A glutamate on a helix of the target, a bacterial YlxR family protein, lay against the CDR3 loop of the starting nanobody. All structures and outcomes here were computed rather than measured, with effects on binding judged from predicted complexes.

Target sequence: MKTGRKKPGHIPERTCIGCNGKFAKSTLVRFVLTKDENLLADPLQSKPGRGVYLCKKMSCTEQAVKRKRLNRAFRRNLRDEVYNELMKAVKSYE

Starting nanobody: QVQLQESGGGLVQAGGSLRLSCAASGRSFDIYSMGWFRKAPGKEREFVAAISGNGRKTYYADSVKGRFAFSRDNAKNTVYLQMNSLKPEDTAVYYCVAGISFLGIDTEEDLYDYWGQGTQVTVSS

Predicted starting complex, target first:
């Protein structure tokens, strides 16, 4: 007996804030902000709130850091420490 | 990625103390914000305490503030919850939790991806 159903043809896409490309959501890493406005990784892509997405490539993270792309995405003036944390967190997906 | 194992639970009289430990296996322990939640019979699971990955921020539920102290030892990949002045109301299964956040903390259980199996704390009157 089958207990699940697939929805063929529906592939949600999101924009990587590093390269601005659109990709299947499942190929990207997601981040949200904690209550105290620091990064929290969302490996299951299930956490509530505003999120940002990045390709798993470090070059996309480096571009987001260089261009301060989190500030616009989260509508906050985030500290340099938060951007350094982004680089640490993306490496943890390796 | 990270596996969590709690220890230090047990039976204690009201007014007593226990120290819970949570050992993490895996790499990069210092990137994990750590926390404790508890589940008492007939109650919803509730936040107890959180500590940031760098150890510089801690936050406590009002019901335990001043009685519990949360600390981390990154050299041993372990966090500790020192529980003093225990009350029967502290009786619960205590769960160690982790999320990837070097700087941040949070009180919402949905924000923690990794959970231990829990350790029972029973405080007799």
């Amino acid at each position: 007996m089958k207990t699940g159903r697939k929805k063929p043809g529906h592939i949600p896409e999101r924009t990587c804030i590093g390269c601005n490309g659109k990709f299947a959501k499942s190929t990207l890493v997601r981040f949200v902000l904690t209550k105290d406005e620091n990064l929290l990784a969302d490996p299951l892509q299930s956490k509530p709130g505003r999120g940002v997405y990045l390709c798993k490539k470090m070059s996309c993270t480096e571009q987001a850091v260089k261009r301060k792309r989190l500030n616009r995405a989260f509508r906050r003036n985030l500290r340099d420490e938060v951007y350094n944390e982004l680089m640490k967190a993306v490496k943890s997906y390796e | 990625q990270v596996q969590l194992q709690e220890s230090g639970g047990g039976l204690v009289q009201a007014g007593g103390s226990l120290r819970l430990s949570c050992a993490a296996s895996g790499r990069s322990f210092d990137i994990y914000s750590m926390g404790w939640f508890r589940k008492a019979p007939g109650k919803e699971r509730e936040f107890v305490a959180a500590i940031s990955g760098n150890g510089r921020k801690t936050y406590y539920a009002d019901s335990v503030k001043g009685r519990f102290a949360f600390s981390r030892d990154n050299a041993k990949n372990t966090v500790y919850l020192q529980m003093n002045s225990l009350k029967p109301e502290d009786t619960a299964v205590y769960y160690c939790v982790a999320g990837i956040s070097f700087l941040g903390i949070d009180t919402e259980e949905d924000l923690y991806d990794y959970w231990g199996q829990g350790t029972q704390v029973t405080v007799s009157s």

Residues are numbered sequentially along each chain, not by an antibody scheme. The glutamate, target E85, contacted binder F102 and L103. Nearby, binder I100 and S101 hydrogen-bonded to the backbone of a target strand at A41 and L39, and binder D113 formed a salt bridge with target K47. Each mutant was made from the best design so far, called the reference, and compared with it. All changes were in the binder, and in CDR3 unless noted.

## Mutant 1: G104K and T107W

G104 had grazed target T34, D36 and N38, and T107 had grazed target K35. Once G104K and T107W were made, the binder was predicted to grip the target more loosely than the reference did. The mutant could not be placed reliably on the target, so its contacts offered no explanation. The starting design remained the reference.

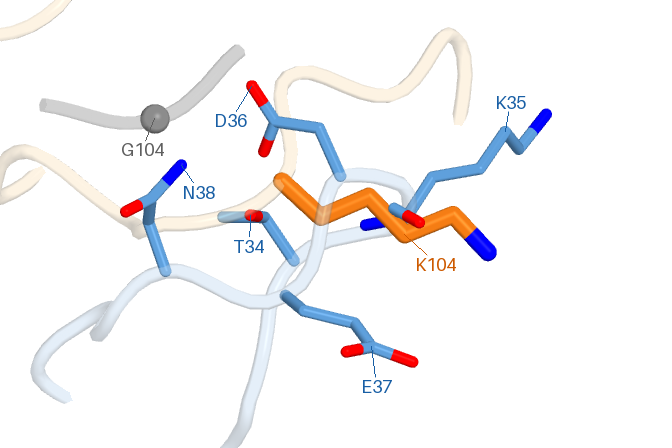
G104K laid onto the earlier design's pose near target T34, D36 and N38, with the old side chain in gray, the new one in orange and target residues in blue. Dashes in these pictures mark polar contacts in a single prediction; a bond that most other predictions lack is treated as absent in the text.

## Mutant 2: D30E and D106L

D30, in CDR1, had made no stable contact, while D106 had hydrogen-bonded to the backbone of target K35. Predicted affinity rose sharply following D30E and D106L, and this mutant became the reference.

L106 rested against target L40, E30 stayed off the interface, and the salt bridge from binder K57 in CDR2 to target D36 disappeared. Pairing leucine with leucine plausibly outweighed the lost polar bonds, although neither change was tested alone.

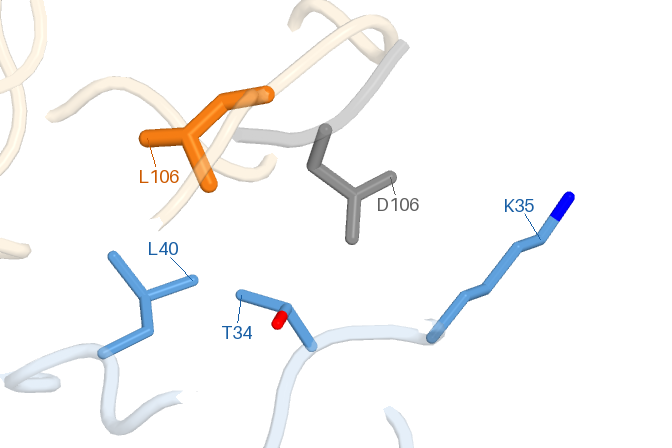
D106L with target T34, K35 and L40.

## Mutant 3: I31T and L103F

I31, in CDR1, had lightly touched target K88 and S92, and L103 had lain against target N38, E81 and E85. Swapped into the reference, I31T and L103F severely impaired modelled binding and were dropped.

T31 kept the same faint contacts. F103 lay on target E81, N84 and E85, with a backbone hydrogen bond to E85, but left N38. Binder K57 gained a salt bridge to target E81 and binder I100 reached target P43, while binder S101 lost its hold on target L39 and L40. The larger ring may have drawn this part of the loop toward the helix at the strand's expense.

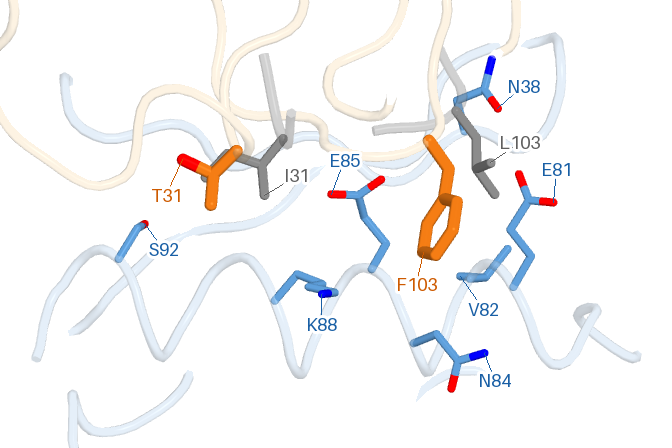
L103F and I31T with target N38, E81, N84, E85, K88 and S92.

## Mutant 4: L103A and L106T

These changes shortened L103, which contacted target N38, E81 and E85, and L106, which contacted target L40. With L103A and L106T, predicted binding became much worse, and the reference stood. No dependable pose emerged. Loss of nonpolar surface was a possible cause, but the effect could not be assigned to either position.

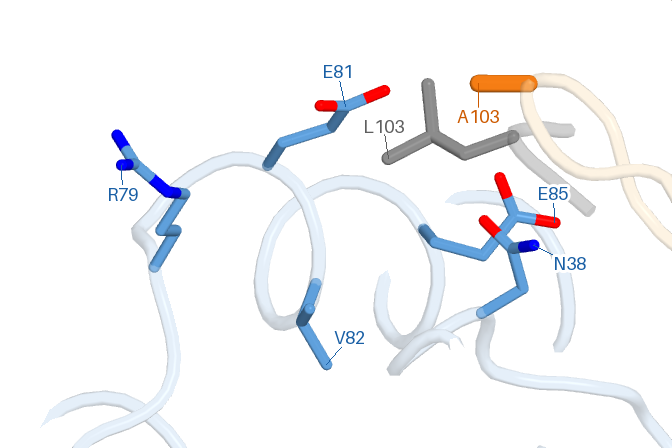
L103A with target N38, E81, V82 and E85.

## Mutant 5: F102H and L103K

F102 had met target E85 through packing and a backbone hydrogen bond, beside L103 on target N38, E81 and E85. The mutant carrying F102H and L103K was predicted to underperform the reference by a wide margin and was set aside.

H102 stayed on E85 and hydrogen-bonded to target K88, while K103 kept the leucine's partners and added a salt bridge to E81. These contacts did not explain the loss, though exposed polar bonds often gain little because they replace bonds to water.

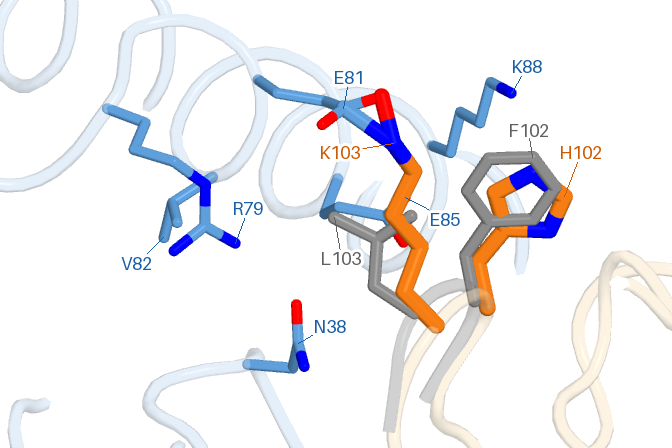
L103K and F102H with target N38, E81, E85 and K88.

## Mutant 6: F102L and E108R

F102 had engaged only target E85, and E108 had no consistent partner. Once F102L and E108R were made, the binder was expected to hold the target far more tightly, and both changes were carried forward.

L102 settled among target F31, L39, V82, E85 and L86, a largely hydrophobic pocket between strands and helix, and its backbone paired with that of L39. R108 formed a salt bridge with target D36, and binder L111 reached target N38. Binder S101 released target L39 and L40, and binder L103 left N38. Leucine probably fitted a recess that the rigid ring could not enter. Reversing the charge near D36 may also have helped, and the two effects were not separated.

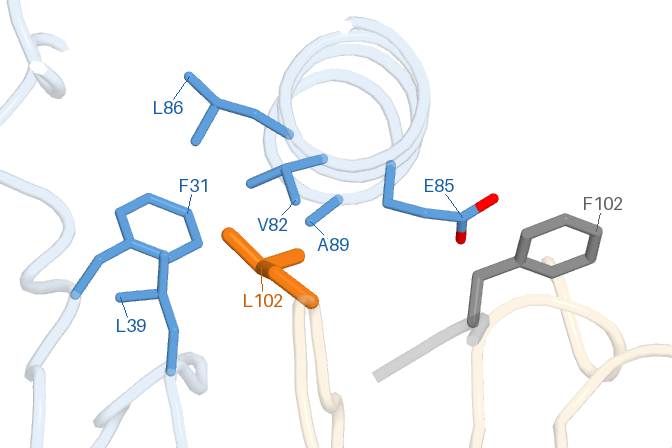
F102L, with the old binder laid onto the new pose, among target F31, L39, V82, E85 and L86.

## Mutant 7: L103G and L111D

In the new reference, L103 lay against target L39, and L111 against target N38 and L40. Computed affinity decreased following L103G and L111D, so neither was kept.

G103 only brushed L39, and D111 retained L40 but not N38. Binder L106 regained packing on L40. Removing one leucine side chain and putting a carboxylate against a hydrophobic target residue could each have been costly.

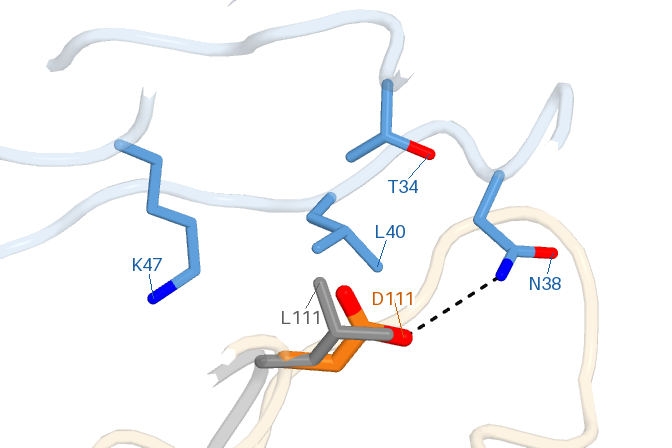
L111D with target T34, N38, L40 and K47.

## Mutant 8: G99V and L106T

G99 had made no lasting contact, and L106 now only skimmed target N38 and L40. Introduced into the reference, G99V and L106T boosted predicted binding, and this mutant took its place.

V99 packed against L40, while T106 remained as marginal as the leucine had been. Binder R108 lost its salt bridge to target D36, and binder L111 left N38. The new nonpolar contact from valine was the likelier source of the gain, though it was not isolated. L106T had also appeared in mutant 4, but with a different partner change and at a stage when L106 packed on the target.

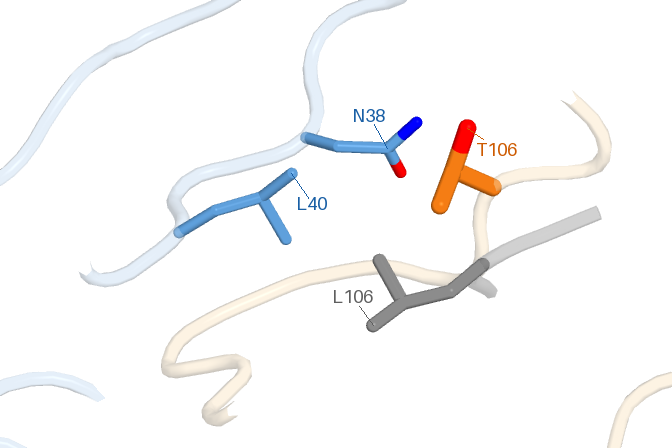
L106T with target N38 and L40.

## Mutant 9: L103G and T107P

L103 now contacted target V82 and shared a backbone hydrogen bond with target L39, whereas T107 had no regular partner. With L103G and T107P, modelled binding got worse, and the reference was unchanged.

Neither new residue held a steady contact, although binder I100 gained target Y93 and binder L102 gained V82. Both mutants containing L103G had lost ground, suggesting that the leucine helped seat the loop. The backbone restriction imposed by proline may have added to the loss.

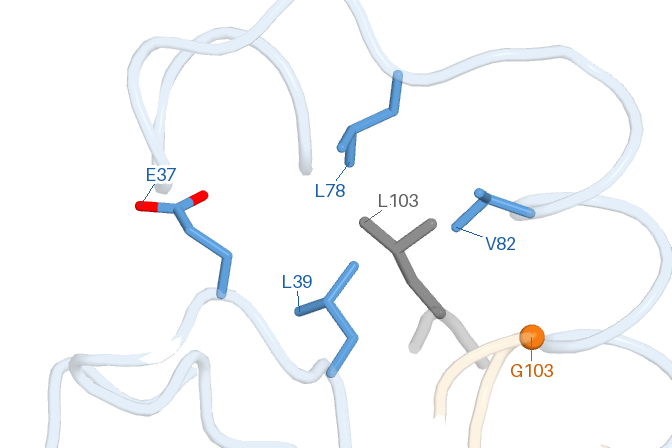
L103G with target E37, L39, L78 and V82.

## Mutant 10: I100Q and Y114F

I100 had packed against target A41 and paired with its backbone, and Y114 had just reached target P43. The combination of I100Q and Y114F underperformed the reference in the predictions and was discarded.

Q100 preserved both interactions with A41, and F114 lost the faint contact with P43. These small differences left the result largely unexplained, though a polar amide may suit the surface at A41 less well than isoleucine does.

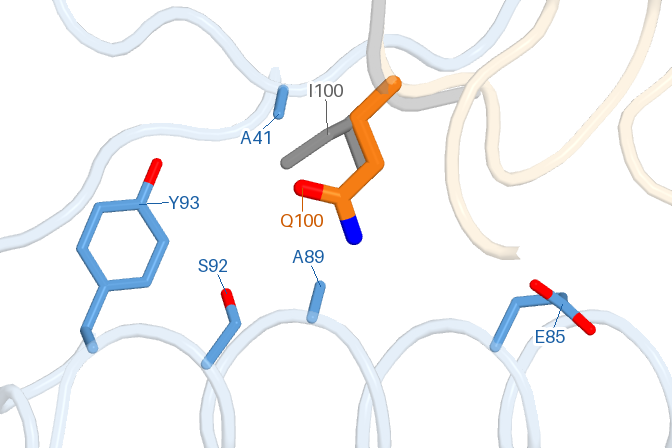
I100Q with target A41, A89, S92 and Y93.

## Mutant 11: L102Y and R108A

L102 had occupied the pocket of target F31, L39, E85 and L86, while R108 had grazed target D36 and P48. Once L102Y and R108A were made, the predicted grip was far looser, and the reference was retained.

Y102 lay outside the pocket on target E85 and K88, and A108 had no stable contact. The backbone bonds from binder positions 102 and 103 to L39 were lost, and binder S101 bonded to L39 again. This resembled the arrangement with F102, supporting the inference that aromatic rings fitted the pocket poorly.

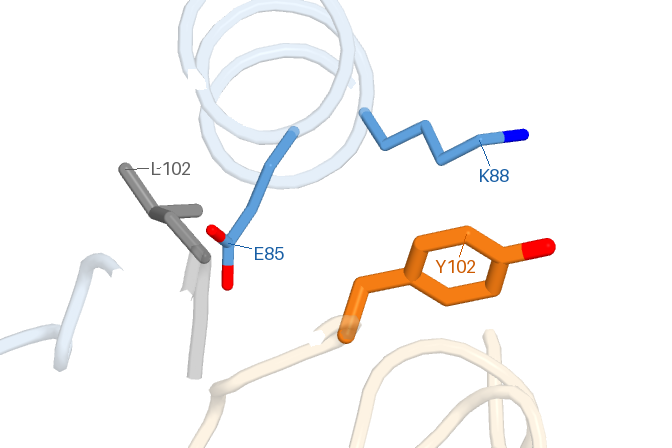
L102Y, with the old binder laid onto the new pose, beside target E85 and K88.

## Mutant 12: S28K and I105L

S28, in CDR1, had brushed target S92, and I105 had made a backbone hydrogen bond to target N38. Predicted affinity was roughly maintained following S28K and I105L, and the changes were not adopted.

K28 only skimmed target K91 and S92, and L105 kept the bond to N38. A peripheral contact and a main-chain bond presumably depended little on these side chains.

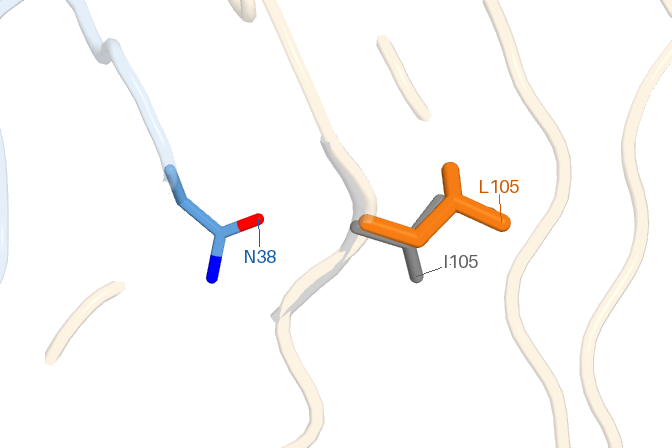
I105L with target N38.

## Mutant 13: G104D and L111I

G104 had lightly touched target N38, and L111 had rested on target L40 and K47. Placed in the reference, G104D and L111I impaired computed binding and were not kept.

D104 remained marginal, and I111 held L40 but lost K47. Binder R108 recovered its salt bridge to target D36, but binder V99 left L40, and binder L103 and I105 lost their backbone bonds to the strand. Either the loss of glycine's flexibility or isoleucine's branching near the backbone might have displaced the loop.

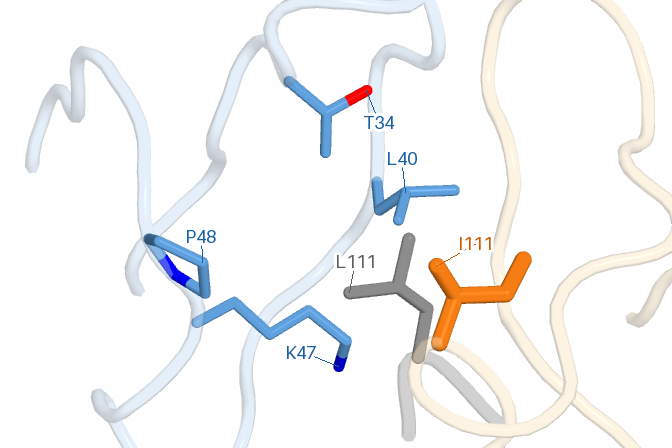
L111I with target T34, L40, K47 and P48.

## Mutant 14: G104Y and T106S

G104 and T106 had both made glancing contact with target N38, and T106 also with target L40. With G104Y and T106S, expected binding became much worse, and the reference stood.

Y104 packed against target T34 and L40, and S106 had no stable partner. Binder L102 lost target F31 and L39, including the backbone bond, while binder S101 returned to L39. Accommodating the tyrosine may have pulled L102 partly out of its pocket.

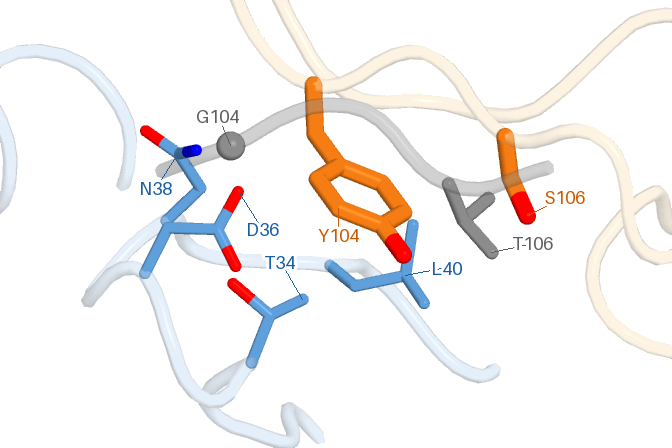
G104Y and T106S with target T34, D36, N38 and L40.

## Mutant 15: I100A and L102I

I100 had lain on target A41, and L102 had filled the pocket of target F31, L39, E85 and L86. Together, I100A and L102I were predicted to fall far short of the reference and were rejected.

A100 kept its backbone bond to A41 but lost the packing. I102 sat outside the pocket on target E85 and K88, and binder positions 102, 103 and 105 lost their backbone bonds to the strand. Since isoleucine is an isomer of leucine, the pocket appeared to select for shape as well as hydrophobicity, although I100A may have shared in the loss.

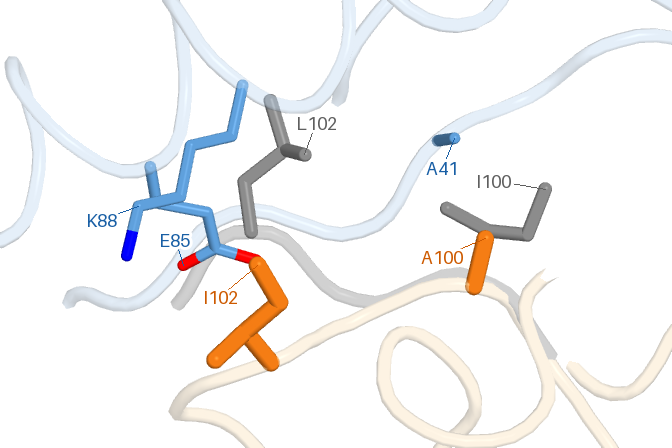
L102I and I100A, with the old binder laid onto the new pose, beside target A41, E85 and K88.

## Mutant 16: I105T and D113Y

I105 had bonded through its backbone to target N38, and D113 had contacted target P43 and formed a salt bridge with target K47. Once I105T and D113Y were made, the binder was modelled as gripping far more loosely, and neither change was kept.

T105 preserved the bond to N38. Y113 lay on target P43 and L44 but could not replace the salt bridge. Added packing by binder I100, L103 and T106 did not compensate. The lost charge pair was the likeliest cause, though a cost from I105T could not be excluded.

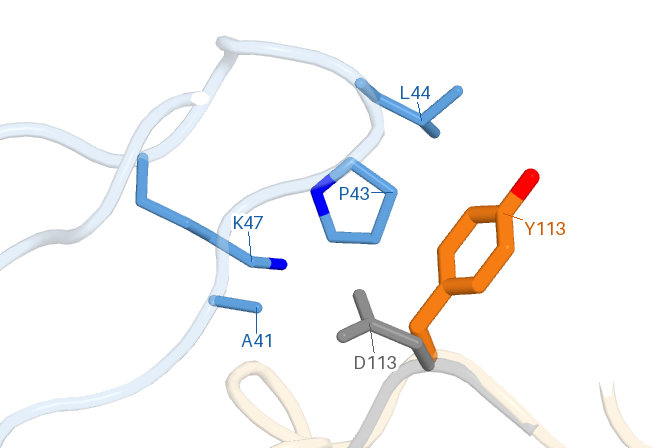
D113Y with target A41, P43, L44 and K47.

## The resulting design

Mutant 8 was the best design overall. It differed from the start by D30E, G99V, F102L, D106T and E108R, and was predicted to bind far better, with a confidently modelled interface.

Final sequence: QVQLQESGGGLVQAGGSLRLSCAASGRSFEIYSMGWFRKAPGKEREFVAAISGNGRKTYYADSVKGRFAFSRDNAKNTVYLQMNSLKPEDTAVYYCVAVISLLGITTREDLYDYWGQGTQVTVSS

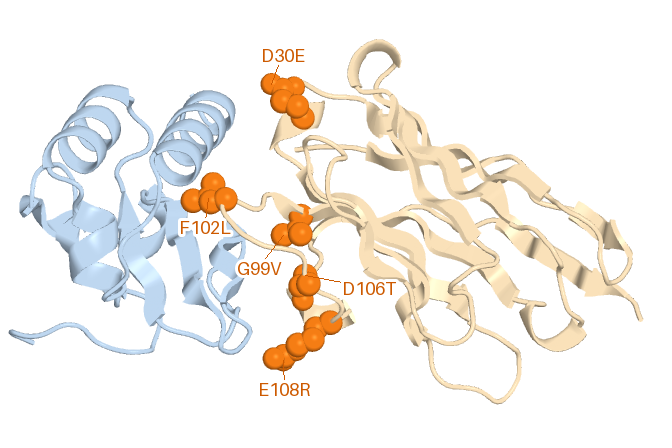
The whole final complex, with the target in pale blue, the binder in pale orange and side chains that differ from the start as orange spheres.

## What the predictions favored

The predictions favored a CDR3 running along the target strand, with backbone hydrogen bonds from binder I100 to target A41, from L102 and L103 to target L39, and from I105 to target N38. Leucine at binder position 102 appeared central, as the only residue tried there that entered the pocket lined by target F31, L39 and L86. Aliphatic binder side chains surrounded it, with V99 and L111 on target L40, I100 on target A41 and L103 on target V82. At the edges, acidic binder D113 paired with target K47, and binder I31 rested on target K88.

Because changes came in pairs, the features to avoid were less certain. Disfavored designs had aromatic residues or isoleucine at binder position 102, replaced I100, L103 or L111, added a side chain at G104, or removed the charge at D113. New salt bridges or packing elsewhere did not rescue predicted binding when the pocket contact or the backbone pairing was lost.